# Reading a Helical Face: An Antibody Against a DUF3572 Protein

## How the starting antibody sat

Our target was a DUF3572 domain-containing protein from Roseobacteraceae, and the binder was an antibody Fv, a heavy and a light variable domain. Every structure and every binding outcome described here was computed; none was measured at the bench. Residues were numbered sequentially along each chain. H: and L: mark the antibody's heavy and light chains, and residues without a prefix belong to the target.

Target sequence: METVRRNSAQLAEQVLDWLIATPDLLGVFMGATGADAEDLRAPEPAPELLASVLDFLMLDDAWVLRFCGEAGVEPTRIAEARAGLPGGDRPHWT

Starting antibody: VH: QVQLVQSGAEVKKPGASVKVSCKASGYTFDDLGDGWFRQAPGQGLEWIGDIDLEINLLNYNEIFKGKATMTADTSTNTAYMELSSLRSEDTAVYYCSRSNDKGTLLYWGQGTLVTVSS VL: DIQMTQRPDSLSASVGDRVTMSCKSSQSIHPFSPKKRELTWYQQKPGQPPKLLIYWASTRASGVPDRFSGSGSGTDFTFTISSLQPEDIATYYCQNIYRLISTFGQGTKVEIK

Structure prediction before any mutation:
Amino acid sequence: METVRRNSAQLAEQVLDWLIATPDLLGVFMGATGADAEDLRAPEPAPELLASVLDFLMLDDAWVLRFCGEAGVEPTRIAEARAGLPGGDRPHWT
Amino acid sequence: QVQLVQSGAEVKKPGASVKVSCKASGYTFDDLGDGWFRQAPGQGLEWIGDIDLEINLLNYNEIFKGKATMTADTSTNTAYMELSSLRSEDTAVYYCSRSNDKGTLLYWGQGTLVTVSS
Amino acid sequence: DIQMTQRPDSLSASVGDRVTMSCKSSQSIHPFSPKKRELTWYQQKPGQPPKLLIYWASTRASGVPDRFSGSGSGTDFTFTISSLQPEDIATYYCQNIYRLISTFGQGTKVEIK
Repeated sequence: METVRRNSAQLAEQVLDWLIATPDLLGVFMGATGADAEDLRAPEPAPELLASVLDFLMLDDAWVLRFCGEAGVEPTRIAEARAGLPGGDRPHWT
Repeated sequence: QVQLVQSGAEVKKPGASVKVSCKASGYTFDDLGDGWFRQAPGQGLEWIGDIDLEINLLNYNEIFKGKATMTADTSTNTAYMELSSLRSEDTAVYYCSRSNDKGTLLYWGQGTLVTVSS
Repeated sequence: DIQMTQRPDSLSASVGDRVTMSCKSSQSIHPFSPKKRELTWYQQKPGQPPKLLIYWASTRASGVPDRFSGSGSGTDFTFTISSLQPEDIATYYCQNIYRLISTFGQGTKVEIK
């Protein structure tokens, strides 16, 4: 349980680091979430920020595939990691 | 391609302010922002902050918060960095820089010498 | 914040020599991708702005001669000039950017004997 939450946060931090290094997406993320430079540079990112990073990535399958291809990560791990972060067990409205 | 031209050298007294400009010419890349750096005589490079108003990014090195103020005018493609309450330790060459589409600092201004002396 | 320590502070070598310098980070530079380690090398000649040479630890920027190379991972990075030329007299800086915080090493000054 603790290991799963650590692994979820580690993957979300990896996506955050990728977004920061991806100029075409960083601004879109900041605009969509209201995150600012202080939020992004925090030594320990807020769990809510990490959740929003994964939610943002999953808005577009092309973004998920782009990150996963660059990072060598299986795409299914993104949704699994989201479930381990705040609000991950909420019902999805369709 | 992109050329960054900074304002000329300044001589200031302690307690004054200085505003350095950095005008980009040529075409601009999407998602380019302006970075500011300084280099005291005989010393290494020190990061001041980054500004990109197109994505609402304003990011200061903690050391320079309250000391430096970065602004930009996107209509003239010019960035500005103002230092307040100058001290002799602020004597340095100040640089602006812009990243390329890979996030690397490919483009640098020529530098602006700011000398603070009594 | 990540701190970057370069070694040596200065070196002196002959034309044609192989020159090596190191950059060590205070904590592991965590790559989001095997090829995109956020470690950059610059050359700065007196009176000039820095010039980008190497990015992502080992990728040469366009127009940079083959004699310049970078390697390393984790906390330990190396910059090499395979055959020193007179025009390579400069100070060399490493840089890392982590979570929007940019940090430079103190520089390695290269001189010709």

The modelled antibody lay across a mostly helical surface. From CDR-H2, H:Ile55 packed on Gly27, H:Leu57 on Met30, and H:Asn59 on Ala37 while hydrogen-bonding to Arg41. The framework added a backbone hydrogen bond from H:Tyr60 to Arg41 and a salt bridge from H:Lys65 to Glu38, although H:Glu62 sat near that same glutamate with like charge.

On the light side, L:Phe32 in CDR-L1 packed on Asp17, Trp18 and Ala21. In CDR-L3, L:Arg99 formed salt bridges with Glu13 and Asp17 and packed on Leu16 and Arg41. Beside it, L:Leu100 covered Ile20, Ala37 and Leu40, and L:Ile101 rested on Arg41.

## The light-chain loops and CDR-H3

The first mutant was L:Ser33Lys + L:Arg99Leu. L:Ser33 only grazed Glu70, while L:Arg99 held the two acidic residues. Predicted affinity decreased sharply, and the parent stayed. The model found no reliable placement, so there were no new contacts to read. Leucine cannot pair with acids through charge, which may have mattered, but the two mutations were not separated.

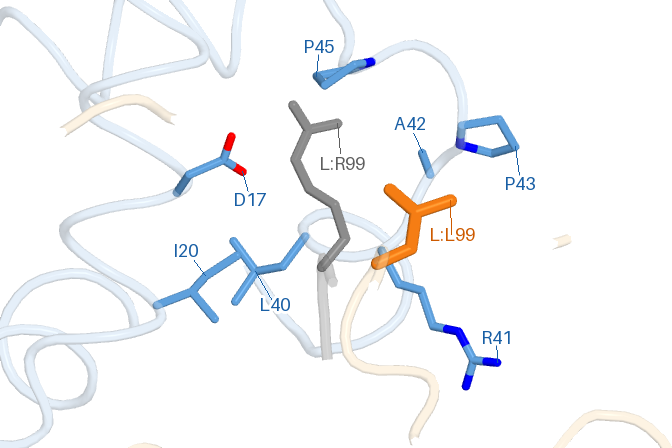
Close-up of L:Arg99Leu laid onto the earlier design's pose, with the old side chain gray, the new one orange, and target residues Asp17, Ile20, Leu40, Arg41, Ala42, Pro43 and Pro45 blue. Throughout, dashed lines are the polar contacts of just the one model drawn; the text follows the consensus of the predictions, so the two can differ.

Next came H:Gly103Gln + L:Tyr98His. H:Gly103, in CDR-H3, had no steady target contact, and L:Tyr98 made slight contact with Asp17. The modelled interaction got stronger, and this mutant became the new parent. H:Gln103 now packed on Ala21 and Pro23, L:His98 still touched Asp17 lightly, and L:Arg99 gave up its packing on Leu16. Glycine has no side chain to offer, so the glutamine's added contact probably helped, though the histidine's share is unknown.

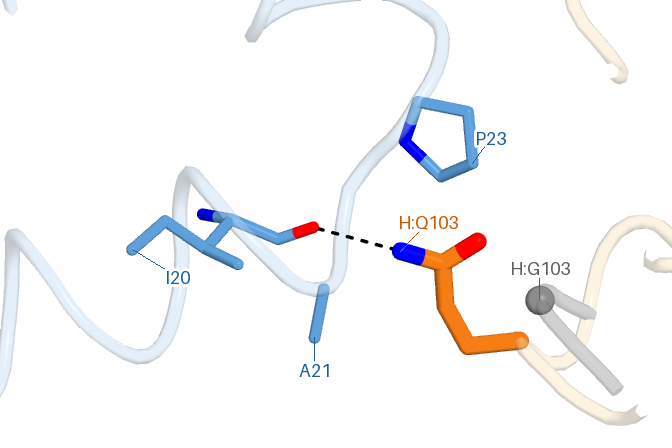
Close-up of H:Gly103Gln with target residues Ile20, Ala21 and Pro23.

On that parent, the next mutant carried L:Phe32Trp + L:Arg99Lys. L:Phe32 packed on Gln14, Asp17, Trp18 and Ala21; L:Arg99 bridged Glu13 and Asp17 and packed on Arg41 and Pro45. By the model, the mutant was less likely to bind, and the parent was kept. L:Trp32 held all four of the phenylalanine's contacts, but L:Lys99 kept only its packing on Arg41, and H:Gln103 lost Pro23. The missing salt bridges are the likelier reason: lysine kept the positive charge but not the pairing.

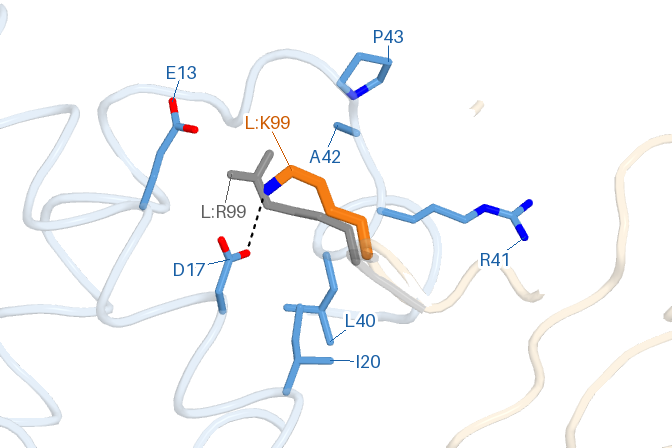
Close-up of L:Arg99Lys with target residues Glu13, Asp17, Ile20, Leu40, Arg41, Ala42 and Pro43.

L:Ser33Tyr + L:Arg99Thr followed. The serine again had only a light touch on Glu70, and the arginine had its two acidic partners. The modelled interaction became much weaker, leaving the parent in place. No trustworthy complex emerged. Threonine is short and uncharged, so it could not replace the salt bridges; what the tyrosine did remains open.

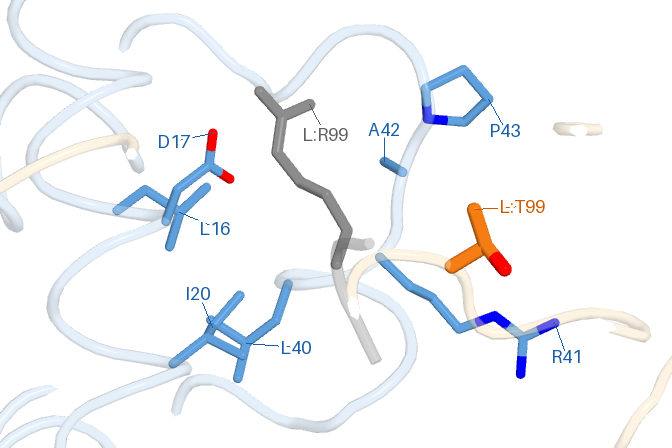
Close-up of L:Arg99Thr laid onto the earlier design's pose, with target residues Leu16, Asp17, Ile20, Leu40, Arg41, Ala42 and Pro43.

## CDR-H2 over Met30, CDR-L1 over Trp18

Attention then moved to H:Leu57Pro + L:Ile101Glu. H:Leu57 packed on Met30 and Ala37, and L:Ile101 on Arg41. Predicted affinity fell a long way, and the parent stood. Again the model could not place the complex with confidence. Proline is smaller and stiffer than leucine, and may have filled the space by Met30 poorly. Glutamate's charge is opposite to that of Arg41, so simple repulsion there does not explain the result.

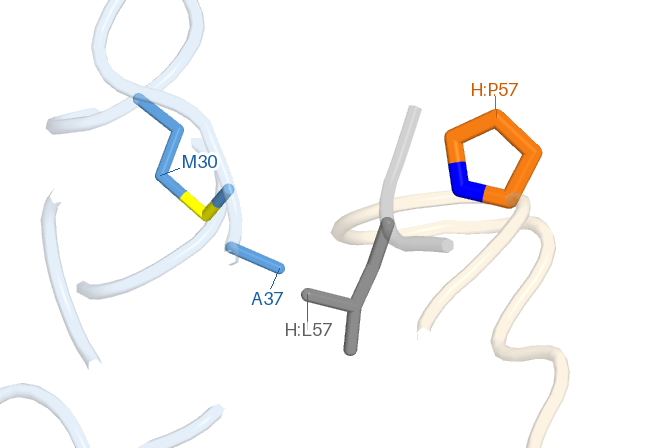
Close-up of H:Leu57Pro with target residues Met30 and Ala37.

The next mutant was L:Phe32Tyr + L:Ile97Tyr. L:Phe32 lay on Gln14, Asp17, Trp18 and Ala21, while L:Ile97, in CDR-L3, had no steady partner. This one was more likely to bind, by the model, and became the parent. L:Tyr32 kept the same four contacts, L:Tyr97 brushed Ile20, and H:Gln103 lost its packing on Pro23. Those small changes do not really account for the gain. An aromatic ring was preserved at position 32, but neither tyrosine can be credited alone.

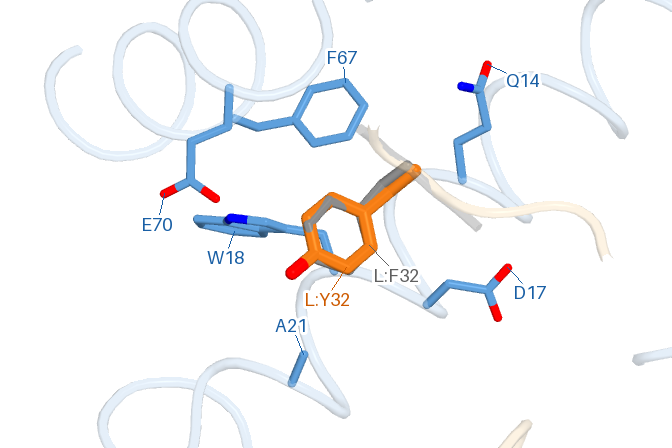
Close-up of L:Phe32Tyr with target residues Gln14, Asp17, Trp18, Ala21, Phe67 and Glu70.

Then L:Ser33Asn + L:Ser102Ala. In this parent, the side chain of L:Ser33 hydrogen-bonded to the backbone of Glu70; L:Ser102 had no steady target contact. The modelled interaction got weaker, and the parent was retained. L:Asn33 merely skimmed Glu70, and L:Ala102 stayed out of contact. The lost hydrogen bond may be the reason. Asparagine is polar enough to make one, so its chemistry did not rule it out.

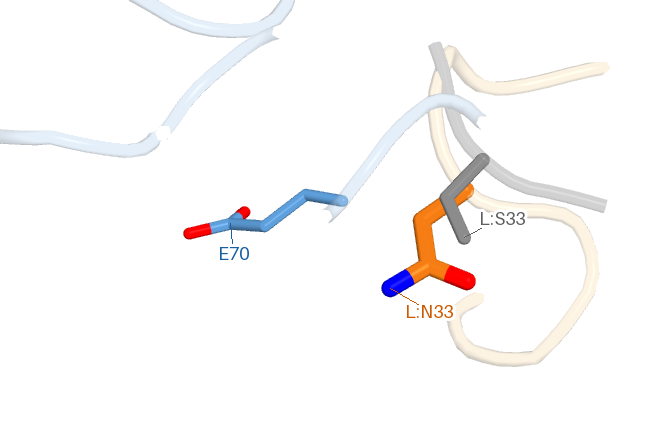
Close-up of L:Ser33Asn with target residue Glu70.

Both regions changed together in H:Leu57Met + L:Ser33Thr. The leucine packed on Met30 and Ala37, and the serine held its hydrogen bond to the backbone of Glu70. Predicted affinity was essentially unchanged, so the parent remained. H:Met57 kept Met30 but not Ala37. L:Thr33 packed on Glu70 and Ala71, L:Pro34 also packed on Ala71, and L:Tyr32 lost Gln14. Methionine and leucine are both hydrophobic, which fits a near-even trade.

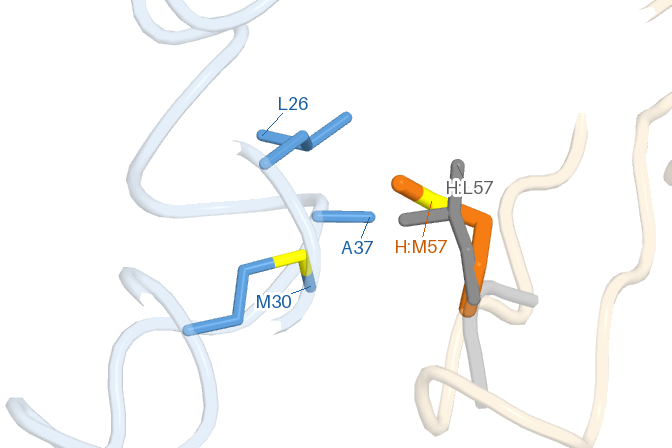
Close-up of H:Leu57Met with target residues Leu26, Met30 and Ala37.

## CDR-L3 between the acids and Arg41

L:Arg99Ser + L:Leu100Asn altered two neighbours. The arginine now bridged Glu13 and Asp17 and packed on Leu16, Ile20, Arg41 and Pro45; the leucine packed on Ala37 and Leu40. By the model, binding became far less likely, and the parent held. No dependable pose came back. Serine removed the positive charge and asparagine put a polar group against hydrophobic residues, so either or both could have hurt.

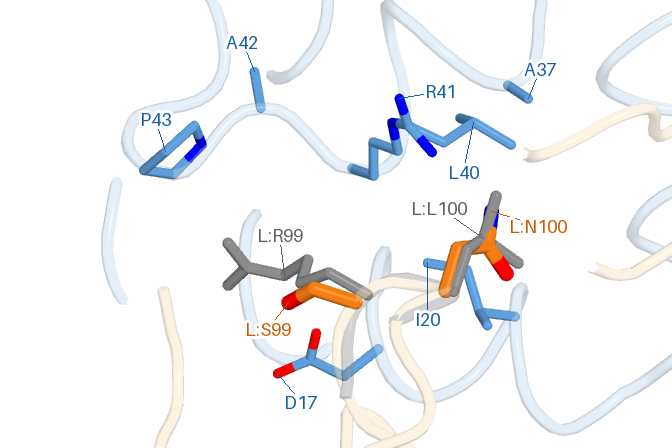
Close-up of L:Arg99Ser and L:Leu100Asn laid onto the earlier design's pose, with target residues Asp17, Ile20, Ala37, Leu40, Arg41, Ala42 and Pro43.

A quieter pair was H:Glu54Gln + H:Thr104Ile, in CDR-H2 and CDR-H3. Neither original residue had a steady target contact. The modelled interaction stayed about as strong as before, and the parent was not replaced. The new side chains made no steady contacts either, which fits the flat result.

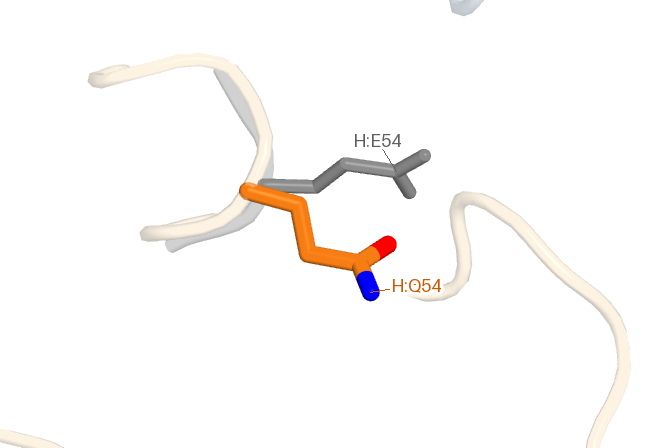
Close-up of H:Glu54Gln, with no target residue close enough to be drawn.

H:Asn59Asp + L:Arg99Lys came at Arg41 from both chains. H:Asn59 packed on Ala37 and hydrogen-bonded to Arg41, while L:Arg99 held Glu13 and Asp17. Predicted affinity dropped heavily, and the parent stayed. H:Asp59 did form a salt bridge with Arg41, but H:Tyr60's backbone hydrogen bond and H:Glu62's salt bridge to that arginine disappeared, as did H:Leu57's packing on Ala37. L:Lys99 packed on Arg41 and hydrogen-bonded to the backbone of Ala42, without its acidic partners. One new charge pair probably did not repay those losses.

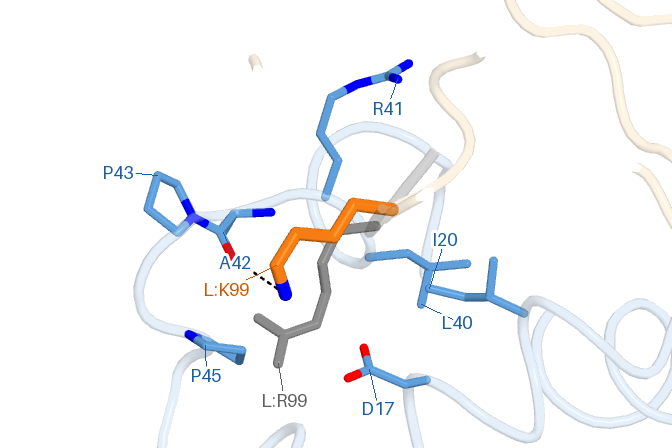
Close-up of L:Arg99Lys with target residues Asp17, Ile20, Leu40, Arg41, Ala42, Pro43 and Pro45.

With L:Tyr32Ile + L:Arg99Thr, the tyrosine's packing on Gln14, Asp17, Trp18 and Ala21 was at stake along with the arginine's salt bridges. The modelled interaction weakened greatly; the parent carried on. The complex could not be placed reliably. Isoleucine is hydrophobic but has no aromatic ring, and threonine has no charge, so two useful features went at once.

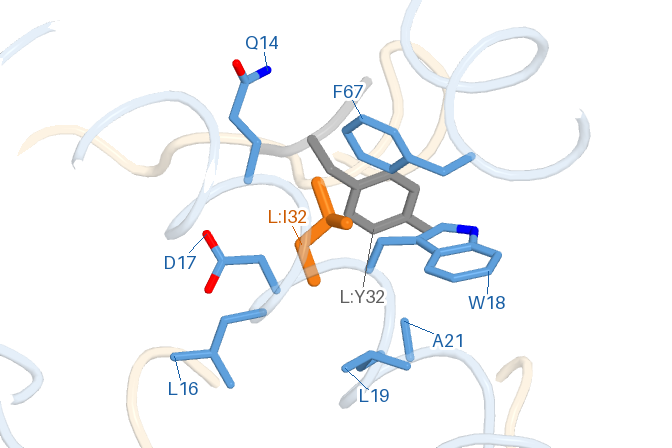
Close-up of L:Tyr32Ile laid onto the earlier design's pose, with target residues Gln14, Leu16, Asp17, Trp18, Leu19, Ala21 and Phe67.

L:Tyr32Leu + L:Arg99Val touched the same two positions, with the same contacts at stake. Once more the mutant was much less likely to bind, by the model, and the parent survived. No firm pose was available to show new contacts. The likely reason is also the same: no ring at 32 and no charge at 99, with the shares unresolved.

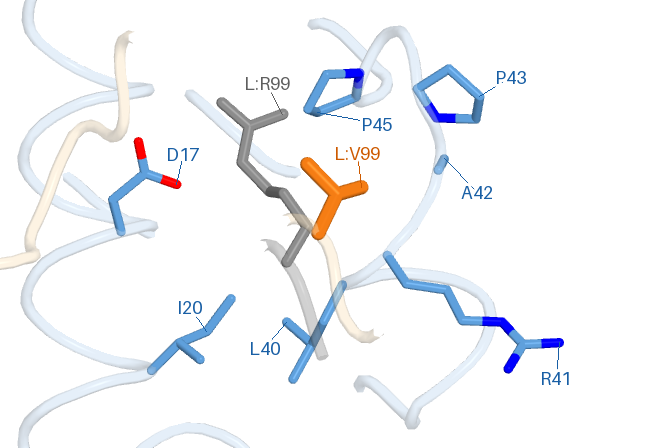
Close-up of L:Arg99Val laid onto the earlier design's pose, with target residues Asp17, Ile20, Leu40, Arg41, Ala42, Pro43 and Pro45.

Further along the loop, the next pair was L:Tyr97His + L:Leu100Asn. L:Tyr97 only brushed Ile20, whereas L:Leu100 packed on Ala37 and Leu40. A large fall in predicted affinity followed, and the parent was unchanged. The model offered no confident arrangement. Polar asparagine suits that hydrophobic patch poorly, which is a plausible cause, but histidine may have contributed.

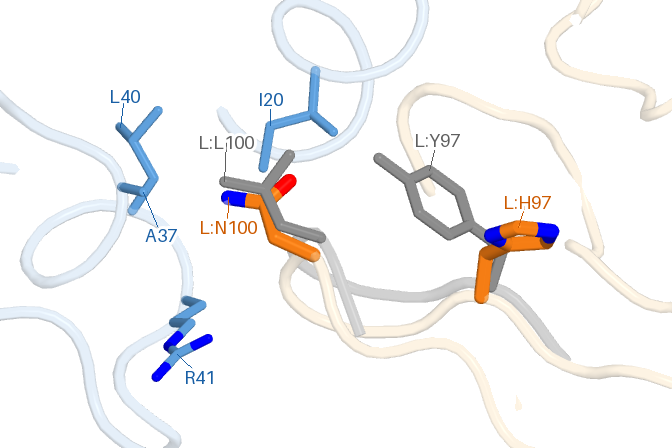
Close-up of L:Tyr97His and L:Leu100Asn laid onto the earlier design's pose, with target residues Ile20, Ala37, Leu40 and Arg41.

H:Ile55Asn + L:Arg99Tyr reached across both chains. H:Ile55 packed on Gly27, and L:Arg99 had its usual acids. The modelled interaction became far weaker, and the parent was kept. Here too no reliable complex formed. Tyrosine is large but lacks arginine's positive charge, and asparagine is less hydrophobic than isoleucine; the two effects cannot be told apart.

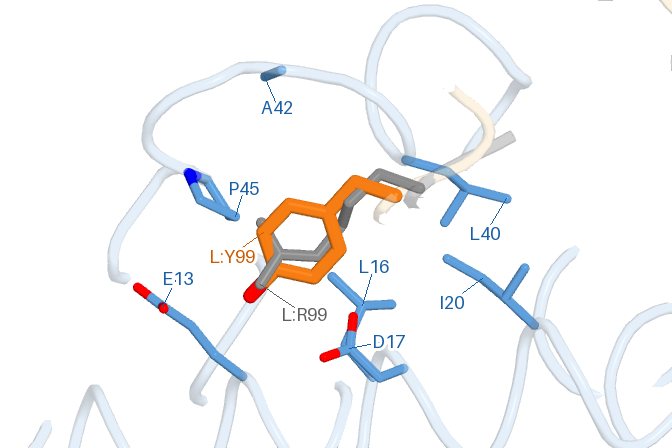
Close-up of L:Arg99Tyr with target residues Glu13, Leu16, Asp17, Ile20, Leu40, Ala42 and Pro45.

## CDR-L1 around Glu70

Two mutations seen earlier in other company now met: H:Thr104Ile + L:Ser33Asn. H:Thr104 had no steady contact, and L:Ser33 hydrogen-bonded to the backbone of Glu70. Predicted affinity increased, and this became the parent. L:Asn33 kept that hydrogen bond and also packed on Glu70. L:Tyr32 gained a hydrogen bond to Glu70 and L:Arg99 packed on Leu40, while L:Lys36 lost its salt bridge to Glu70 and H:Leu57 its packing on Ala37. The fuller polar contact at Glu70 may explain the gain. H:Ile104 still touched nothing steadily, so its part is unclear.

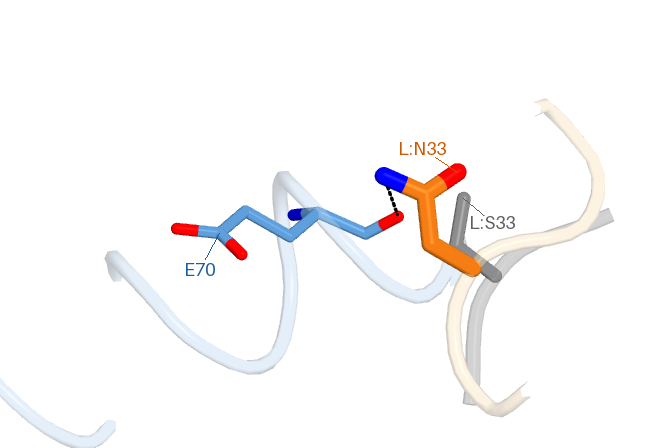
Close-up of L:Ser33Asn with target residue Glu70.

Then came L:Pro34Tyr + L:Lys36Asn. The proline lightly touched Glu70 and Ala71, and the lysine lightly touched Glu70. By the model, binding became far less likely, and the parent stayed. There were real gains: L:Tyr34 packed on Trp18 and hydrogen-bonded to Glu70, and H:Gln103 packed on Ala21 and Pro23 and hydrogen-bonded to the backbone of Ile20. But L:Tyr32 lost Trp18, Ala21 and its hydrogen bond to Glu70. The new tyrosine seems to have displaced a better-placed one.

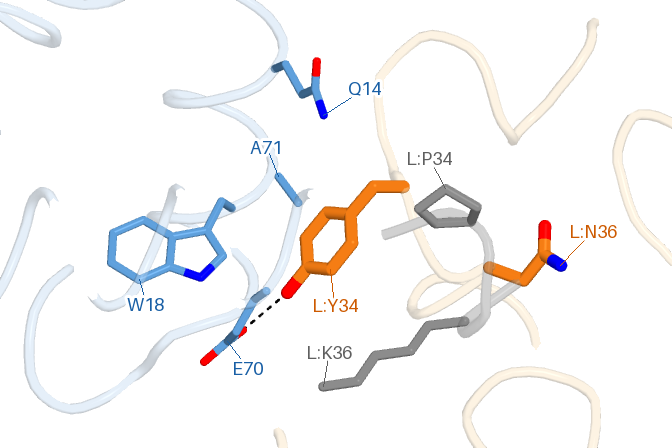
Close-up of L:Pro34Tyr and L:Lys36Asn with target residues Gln14, Trp18, Glu70 and Ala71.

## The whole interface

The best design overall was therefore the H:Thr104Ile + L:Ser33Asn mutant, which also carried H:Gly103Gln, L:Tyr98His, L:Phe32Tyr and L:Ile97Tyr. It was predicted to bind far better than the starting antibody, with a confidently modelled interface.

Final antibody: VH: QVQLVQSGAEVKKPGASVKVSCKASGYTFDDLGDGWFRQAPGQGLEWIGDIDLEINLLNYNEIFKGKATMTADTSTNTAYMELSSLRSEDTAVYYCSRSNDKQILLYWGQGTLVTVSS VL: DIQMTQRPDSLSASVGDRVTMSCKSSQSIHPYNPKKRELTWYQQKPGQPPKLLIYWASTRASGVPDRFSGSGSGTDFTFTISSLQPEDIATYYCQNYHRLISTFGQGTKVEIK

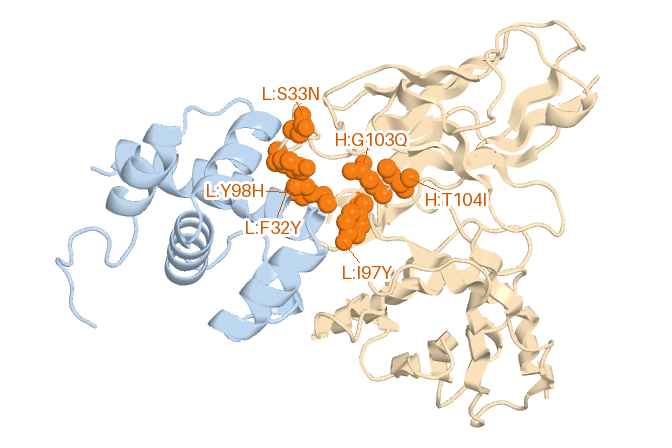
The whole final complex, with the target pale blue, the binder pale orange, and the side chains that differ from the start shown as orange spheres.

## What this target wants from a binder

The predictions favored a long, positively charged arginine at L:99, facing Glu13 and Asp17. Every replacement there lowered predicted affinity, including lysine, which kept the charge but lost the salt bridges. Each was made alongside another mutation, so the pattern is strong but not isolated.

At L:32, over Trp18 and Ala21, they favored an aromatic side chain, with tyrosine in the best design. Isoleucine and leucine fared badly, though always with arginine 99 gone as well. At L:33, a small polar residue that can hydrogen-bond to the backbone of Glu70 looked suitable; asparagine's result depended on its company.

Hydrophobic side chains were favored at L:100, against Ile20, Ala37 and Leu40, and at H:57, against Met30, where leucine and methionine looked interchangeable. H:Ile55 and L:Ile101 are best kept, on thinner evidence. H:Asn59 suited Arg41 better than an aspartate did, with the same caveat about paired changes.

What to avoid, by these predictions, is removing the charge at L:99, putting a polar residue at L:100, or crowding L:Tyr32 with a bulky neighbour at L:34. The gain that came with H:Gln103 is worth remembering more cautiously, because its target contacts came and went between models.